# Minibinder variants against a DUF2513 domain-containing protein

Target, a DUF2513 domain-containing protein: MSEIIENISFQEYCLTRNRVAILLNILGKEHKKDTTQEKLIISDFFLKFPELISDEIELGRFDIKYSYFHWKPNYKLYNAVLADLLARNIITFNSLNNRYFITDKGEKFVIELFSEEGIDWSKILQSCDFIVSKVLNKTVSAGQTMIQSKLDCIRGN

Starting binder: NHIKGDGGSKEDMLKVLKMFVDIYRSAKEQGNINRELLRAGLDAFYDSDEAFEDFVEEAERRVAAE

Folding the sequences together gives this model.
């Protein structure tokens, strides 16, 4: 049976691509974090939903409460996002450890994002700090469990 | 937030095309056009060899006209 492809909005694709590039830029060109595809997908959950980093869940986030009962990563989205960044040499891939890294061109790409948008970088930096300290040092399974635990707390409200 | 597949608008196709042209231009400027990566990037929107070749042809035409 052919896979039913989840629809991907062009805006969501572009935002996802930008978030992945920003995270890798914050880590730098030479880091020792486990930036495999699976870890980047888990990390992006917390970039996309920074309010879920907190242990307190606000009732005013109705769209989160009822939109994410079952988290499944959209692998087609991340495959395309990573291929895009690789094709432009914004990121590079080390096949020995399956890790992704920002390039010099990637650093410039991220700077251009700052220049063109009124972005609240304090929230992005907080999410990246959490990701570096609490997500990238865990196994894929532990990271997936962390996501599901956050979603279960929302559902239990 | 989804692109309608078989009923997708011309506007949605043009947005994807503009993105694809930008990726192609960037790869060409660096002297490293990787067709497998370009194909993978397009697969999220149009998963066909024919569509890919059409998009490459159009990207080559637009970049050459710049």
């Amino acid at each position: 049976m052919s896979e039913i492809i989840e629809n991907i909005s062009f805006q969501e694709y572009c935002l996802t691509r930008n978030r992945v590039a920003i995270l890798l830029n914050i880590l730098g060109k030479e880091h020792k974090k486990d930036t495999t595809q699976e870890k980047l997908i888990i990390s992006d959950f917390f970039l996309k939903f920074p309010e879920l980093i907190s242990d307190e869940i606000e009732l005013g986030r109705f769209d989160i409460k009822y939109s994410y009962f079952h988290w499944k990563p959209n692998y087609k989205l991340y495959n395309a996002v990573l291929a895009d960044l690789l094709a432009r040499n914004i990121i590079t891939f080390n096949s020995l450890n399956n890790r992704y890294f920002i390039t010099d061109k990637g650093e410039k790409f991220v700077i251009e994002l700052f220049s063109e948008e009124g972005i609240d970088w304090s929230k992005i930096l907080q999410s990246c700090d959490f990701i570096v300290s609490k997500v990238l040092n865990k196994t894929v399974s532990a990271g997936q469990t962390m996501i599901q635990s956050k979603l279960d707390c929302i559902r239990g409200n | 937030n989804h692109i309608k597949g078989d009923g997708g608008s011309k506007e949605d196709m043009l947005k994807v095309l503009k993105m694809f042209v930008d990726i192609y231009r960037s790869a060409k400027e660096q002297g490293n056009i990787n067709r497998e990566l370009l194909r993978a990037g397009l697969d999220a929107f149009y998963d066909s060899d024919e569509a890919f070749e059409d998009f490459v042809e159009e990207a080559e035409r637009r970049v050459a006209a710049e």

All structures and binding effects described here are computed predictions, and none has been measured in a laboratory.

## Binder helices 1 and 2

Round 1 makes S26W in binder helix 1. The starting design has no reliable placement on the target, so no contacts can be assigned to any of its residues. The modelled interaction gets weaker. Placement remains uncertain with the large aromatic side chain, leaving no structural explanation.

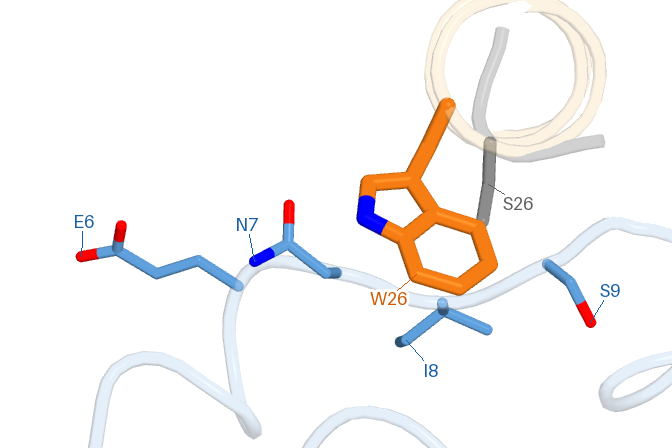
S26W with the old binder laid onto the new pose, showing the old side chain in gray, the new one in orange and target E6, N7, I8 and S9 in blue. Each close-up shows one of several predicted models, with close polar atoms joined by dashes; a bond that most other predictions lack is treated as absent in the text.

Round 2 tests L37E, exchanging a hydrophobic residue of binder helix 2 for an acidic one. This variant is inferior to the start by the score. It has no dependable pose either, so the loss cannot be traced to a contact.

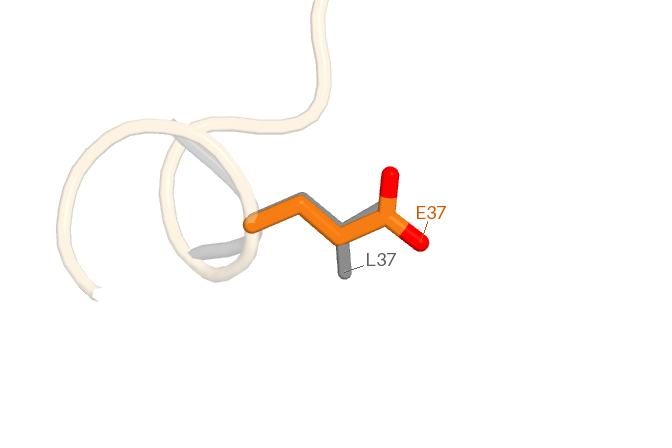
L37E with the old binder laid onto the new pose and no target residue near enough to draw.

In round 3, S26M replaces the small polar serine with a flexible, nonpolar side chain. The result is a weaker modelled interaction than that of the start, again without a trustworthy geometry to interpret.

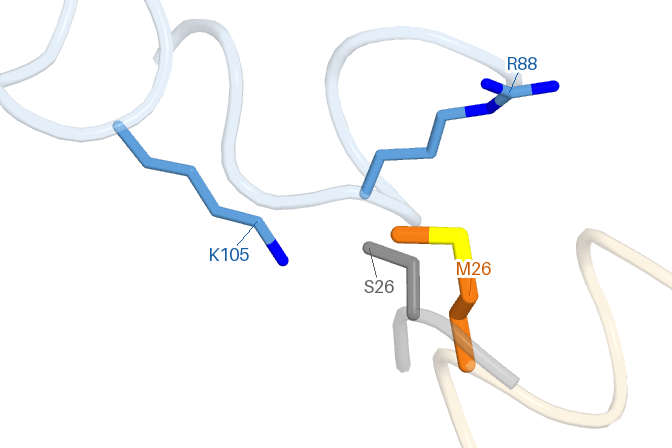
S26M with target R88 and K105.

Round 4 applies K15V, removing a positive charge from helix 1. The modelled interaction weakens, and the pose is unresolved. Valine's β-branched side chain suits helices less well than lysine, which may contribute.

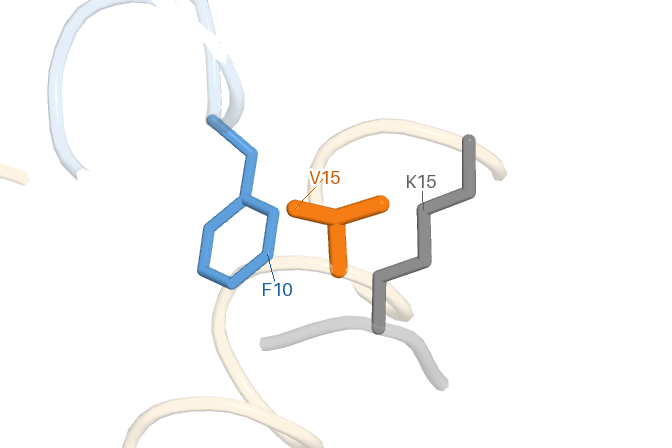
K15V with target F10.

Round 5 tries L37M, which keeps the position hydrophobic but removes its branching. By the score it is inferior, and the uncertain placement offers no reason why. The start remains the working design.

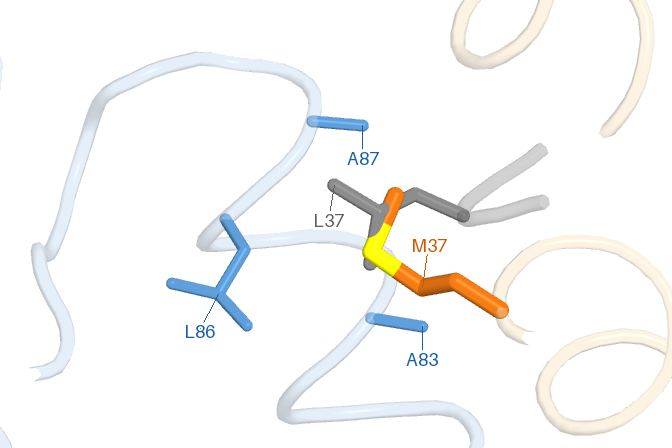
L37M with target A83, L86 and A87.

Round 6 introduces M19N, replacing a helix 1 methionine of unknown contacts with a shorter, polar amide. The modelled interaction gets far stronger, and the binder now has a well-defined pose. N19 rests against target F10 and hydrogen-bonds to target R17, D84 and R88. An amide both donates and accepts hydrogen bonds, so it probably satisfies this cluster of opposite charges as methionine cannot. M19N enters the working design.

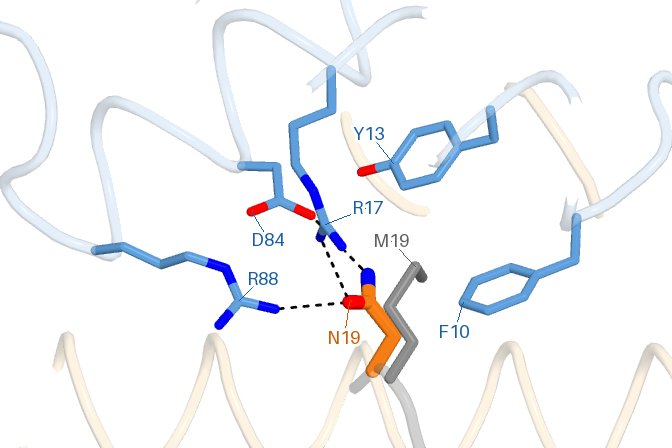
M19N with target F10, Y13, R17, D84 and R88.

## The target surface from A83 to R88

Round 7 makes L37F, where the binder leucine lies against target A83 and L86. The variant is inferior to the working design by the score. F37 keeps the contact with L86 but loses A83, suggesting that a rigid ring fits this patch less closely than leucine does.

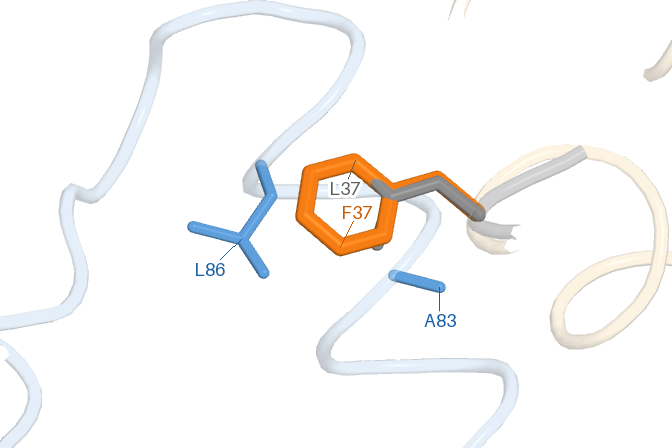
L37F with target A83 and L86.

In round 8, N19S shortens the residue that touches target F10 and bonds to target R17, D84 and R88. The modelled interaction becomes far weaker, and the binder can no longer be placed reliably. Polarity alone appears insufficient, as serine probably lacks the reach and the bonding groups to span the cluster. N19 is retained.

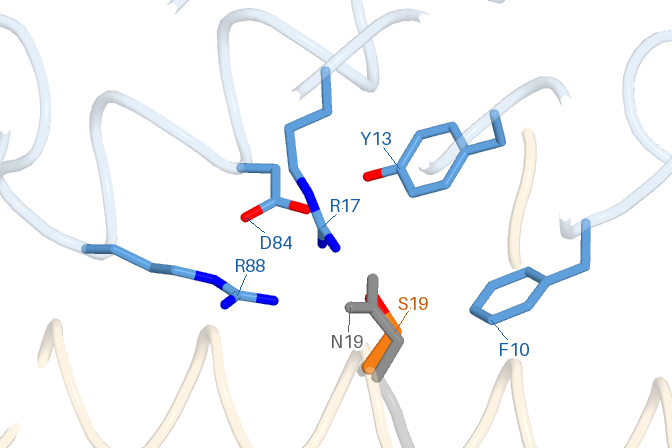
N19S with target F10, Y13, R17, D84 and R88.

## The target's N-terminal segment

Round 9 tests F45W in a binder loop, where phenylalanine contacts target I8, F10 and Y13. The modelled interaction is essentially unchanged, so F45 stays. W45 still meets F10 and Y13 but not I8. Either ring seems able to serve the target's aromatic pair, with no evident benefit from extra size.

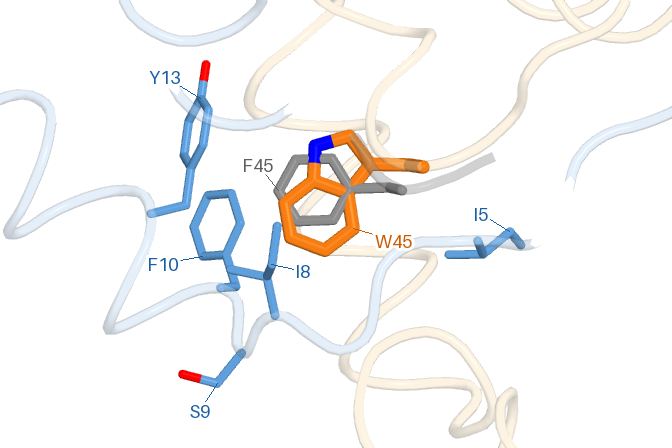
F45W with target I5, I8, S9, F10 and Y13.

Round 10 applies D12E to a helix 1 aspartate that has no consistent contact with the target. The mutation is superior by the score, and the working design becomes D12E+M19N. E12 leans on target F10 and hydrogen-bonds to its backbone. Because the charge is the same, the gain likely comes from the additional methylene, which lets the carboxylate reach the main chain.

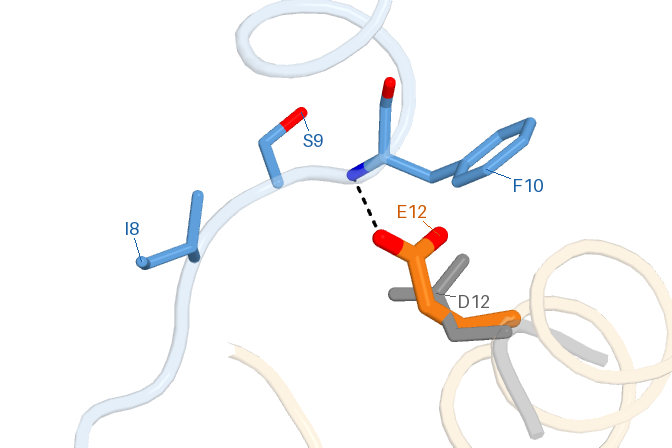
D12E with target I8, S9 and F10.

In round 11, G8R places a long, basic side chain at a helix 1 position with no lasting target contact. By the score the two designs are about level, and the glycine is kept. R8 forms a hydrogen bond to the backbone of target I8, while a bond between binder S26 and target K105 disappears. The gain and the loss may offset each other.

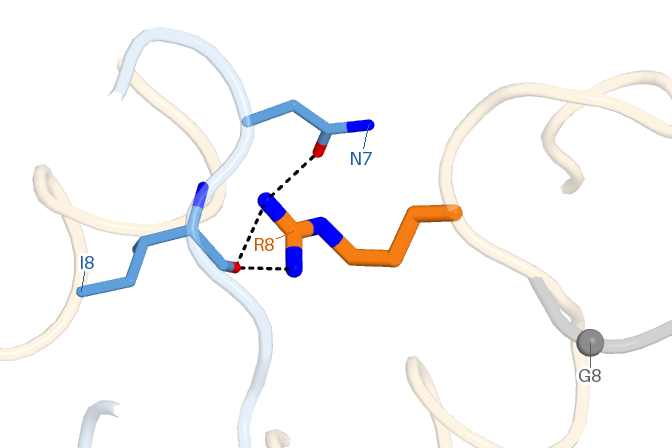
G8R with target N7 and I8, the old binder laid onto the new pose.

## Helix 1 opposite target D84 to R88

Round 12 makes I23N at a binder isoleucine that sits against target D84 and R88. The modelled interaction gets weaker, and I23 is retained. N23 nevertheless hydrogen-bonds to both residues and touches target D84 and A87, while binder S26 and Q30 gain bonds to the A87 backbone. These added contacts do not explain the loss. Possibly they fail to repay the cost of stripping water from the amide and giving up isoleucine's nonpolar surface.

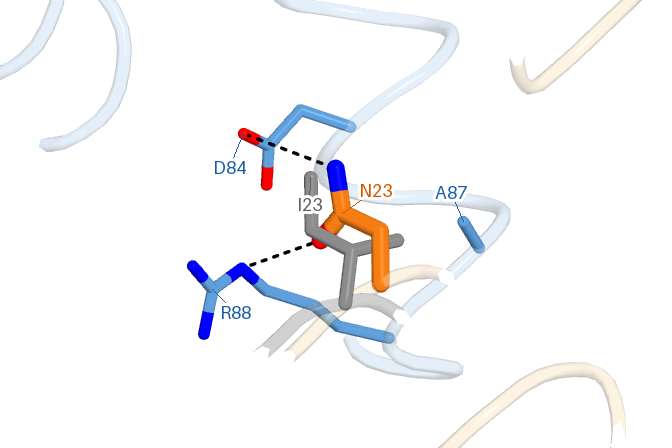
I23N with target D84, A87 and R88.

Round 13 tests A27L, one helical turn further along, where the binder alanine only grazes target A87. This variant is far superior by the score, making D12E+M19N+A27L the working design. L27 packs against A87, binder I23 now does too, and binder S26 trades its bond to target K105 for one to the A87 backbone. Binder E12 also gains contact with target S9. Leucine probably fills a gap over the small alanine and helps seat helix 1 along its length.

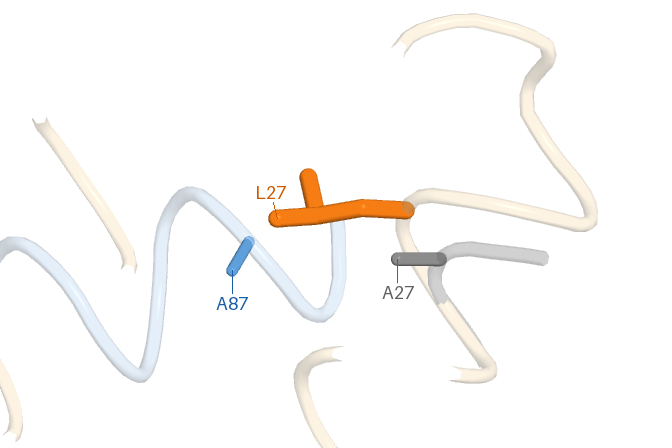
A27L with target A87.

## Contacts around target F10 and K76

Round 14 applies V16I, enlarging a binder valine that makes only marginal contact with target F10. The modelled interaction holds about steady, and V16 stays. I16 does lie more fully against the ring, but F10 already has several binder partners, so another may add little.

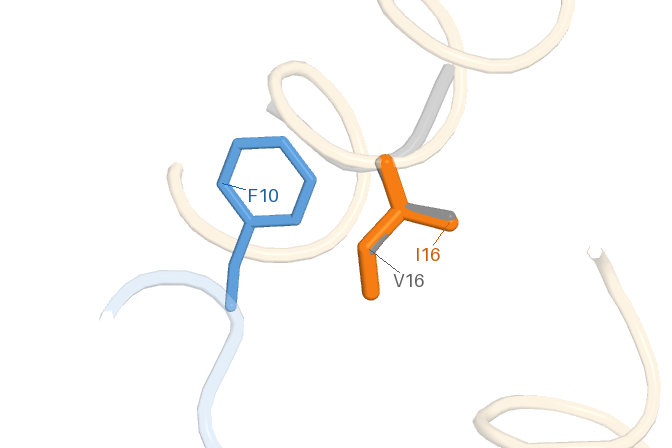
V16I with target F10.

In round 15, E12Y replaces the glutamate that touches target S9 and F10 and bonds to the F10 backbone. The variant is comparable by the score and is not carried forward. Y12 bonds instead to the backbone of target I8, and the pose shifts. This alternative arrangement may compensate for the glutamate's lost contacts.

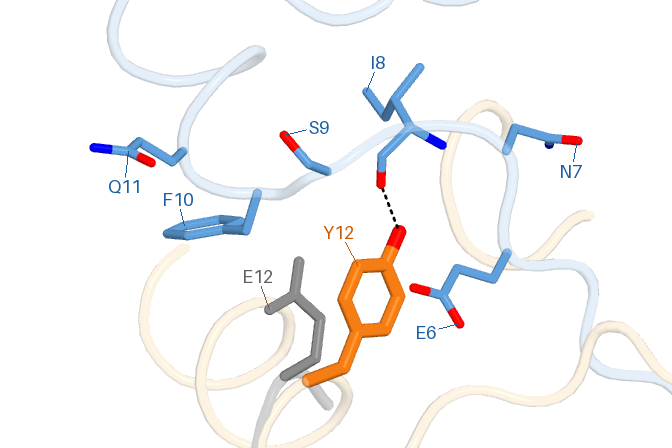
E12Y with target E6, N7, I8, S9, F10 and Q11.

Round 16 makes A44L in the binder loop, where alanine contacts target K76. The modelled interaction is neither clearly stronger nor weaker, so A44 remains. L44 reaches target Y13, K76, L77 and A80, and the backbone of binder D43 gains a hydrogen bond to K76. However, binder E12 loses target S9 and binder I23 loses target A87. Closer packing at the loop may come at the expense of helix 1.

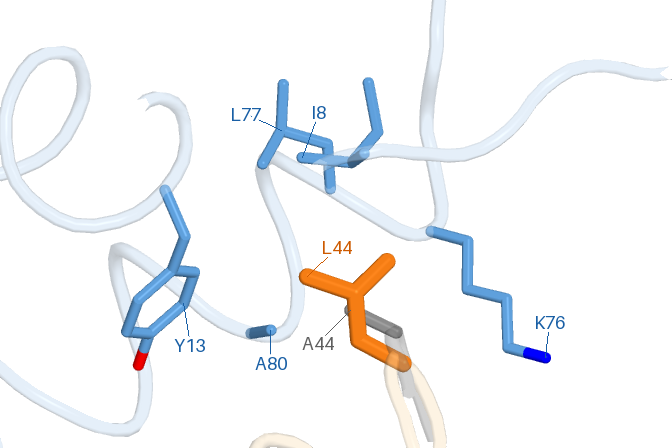
A44L with target I8, Y13, K76, L77 and A80.

## The interface as a whole

The best design overall is D12E+M19N+A27L. It is far superior to the start by the score, and its interface is predicted with confidence.

Final binder: NHIKGDGGSKEEMLKVLKNFVDIYRSLKEQGNINRELLRAGLDAFYDSDEAFEDFVEEAERRVAAE

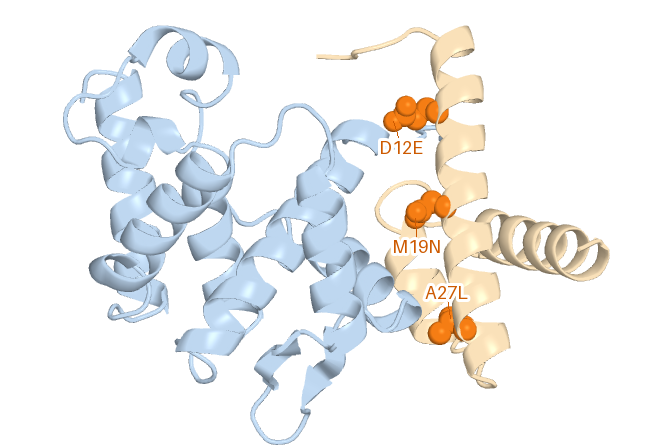
The whole final complex, with the target in pale blue, the binder in pale orange and the side chains that differ from the start as orange spheres.

The predictions favor a binder whose helix 1 matches polar and nonpolar patches of the target in turn. Position 19 calls for asparagine, whose amide engages target R17, D84 and R88; neither methionine nor serine yields a reliable pose. Position 27 favors leucine over alanine to cover target A87, flanked by the nonpolar I23 and by S26 and Q30, which bond to the A87 backbone. Position 12 favors a side chain long enough to reach the target main chain near F10, with glutamate ahead of aspartate and tyrosine about equal to glutamate.

Around these positions, the modelled interface uses binder L37 against target A83, L86 and A87, and an aromatic residue at binder position 45 against target F10 and Y13. Binder K15 also rests on F10, while A44 touches target K76 and D47 forms a salt bridge with it.

The predictions disfavor asparagine at binder position 23 and phenylalanine at 37. Glutamate or methionine at 37, tryptophan or methionine at 26, and valine at 15 are also inferior by the score, although they are tested only in a background with no reliable pose. Larger side chains at 8, 16, 44 and 45 bring no clear predicted gain, so an added contact is best judged together with what the rest of the interface gives up.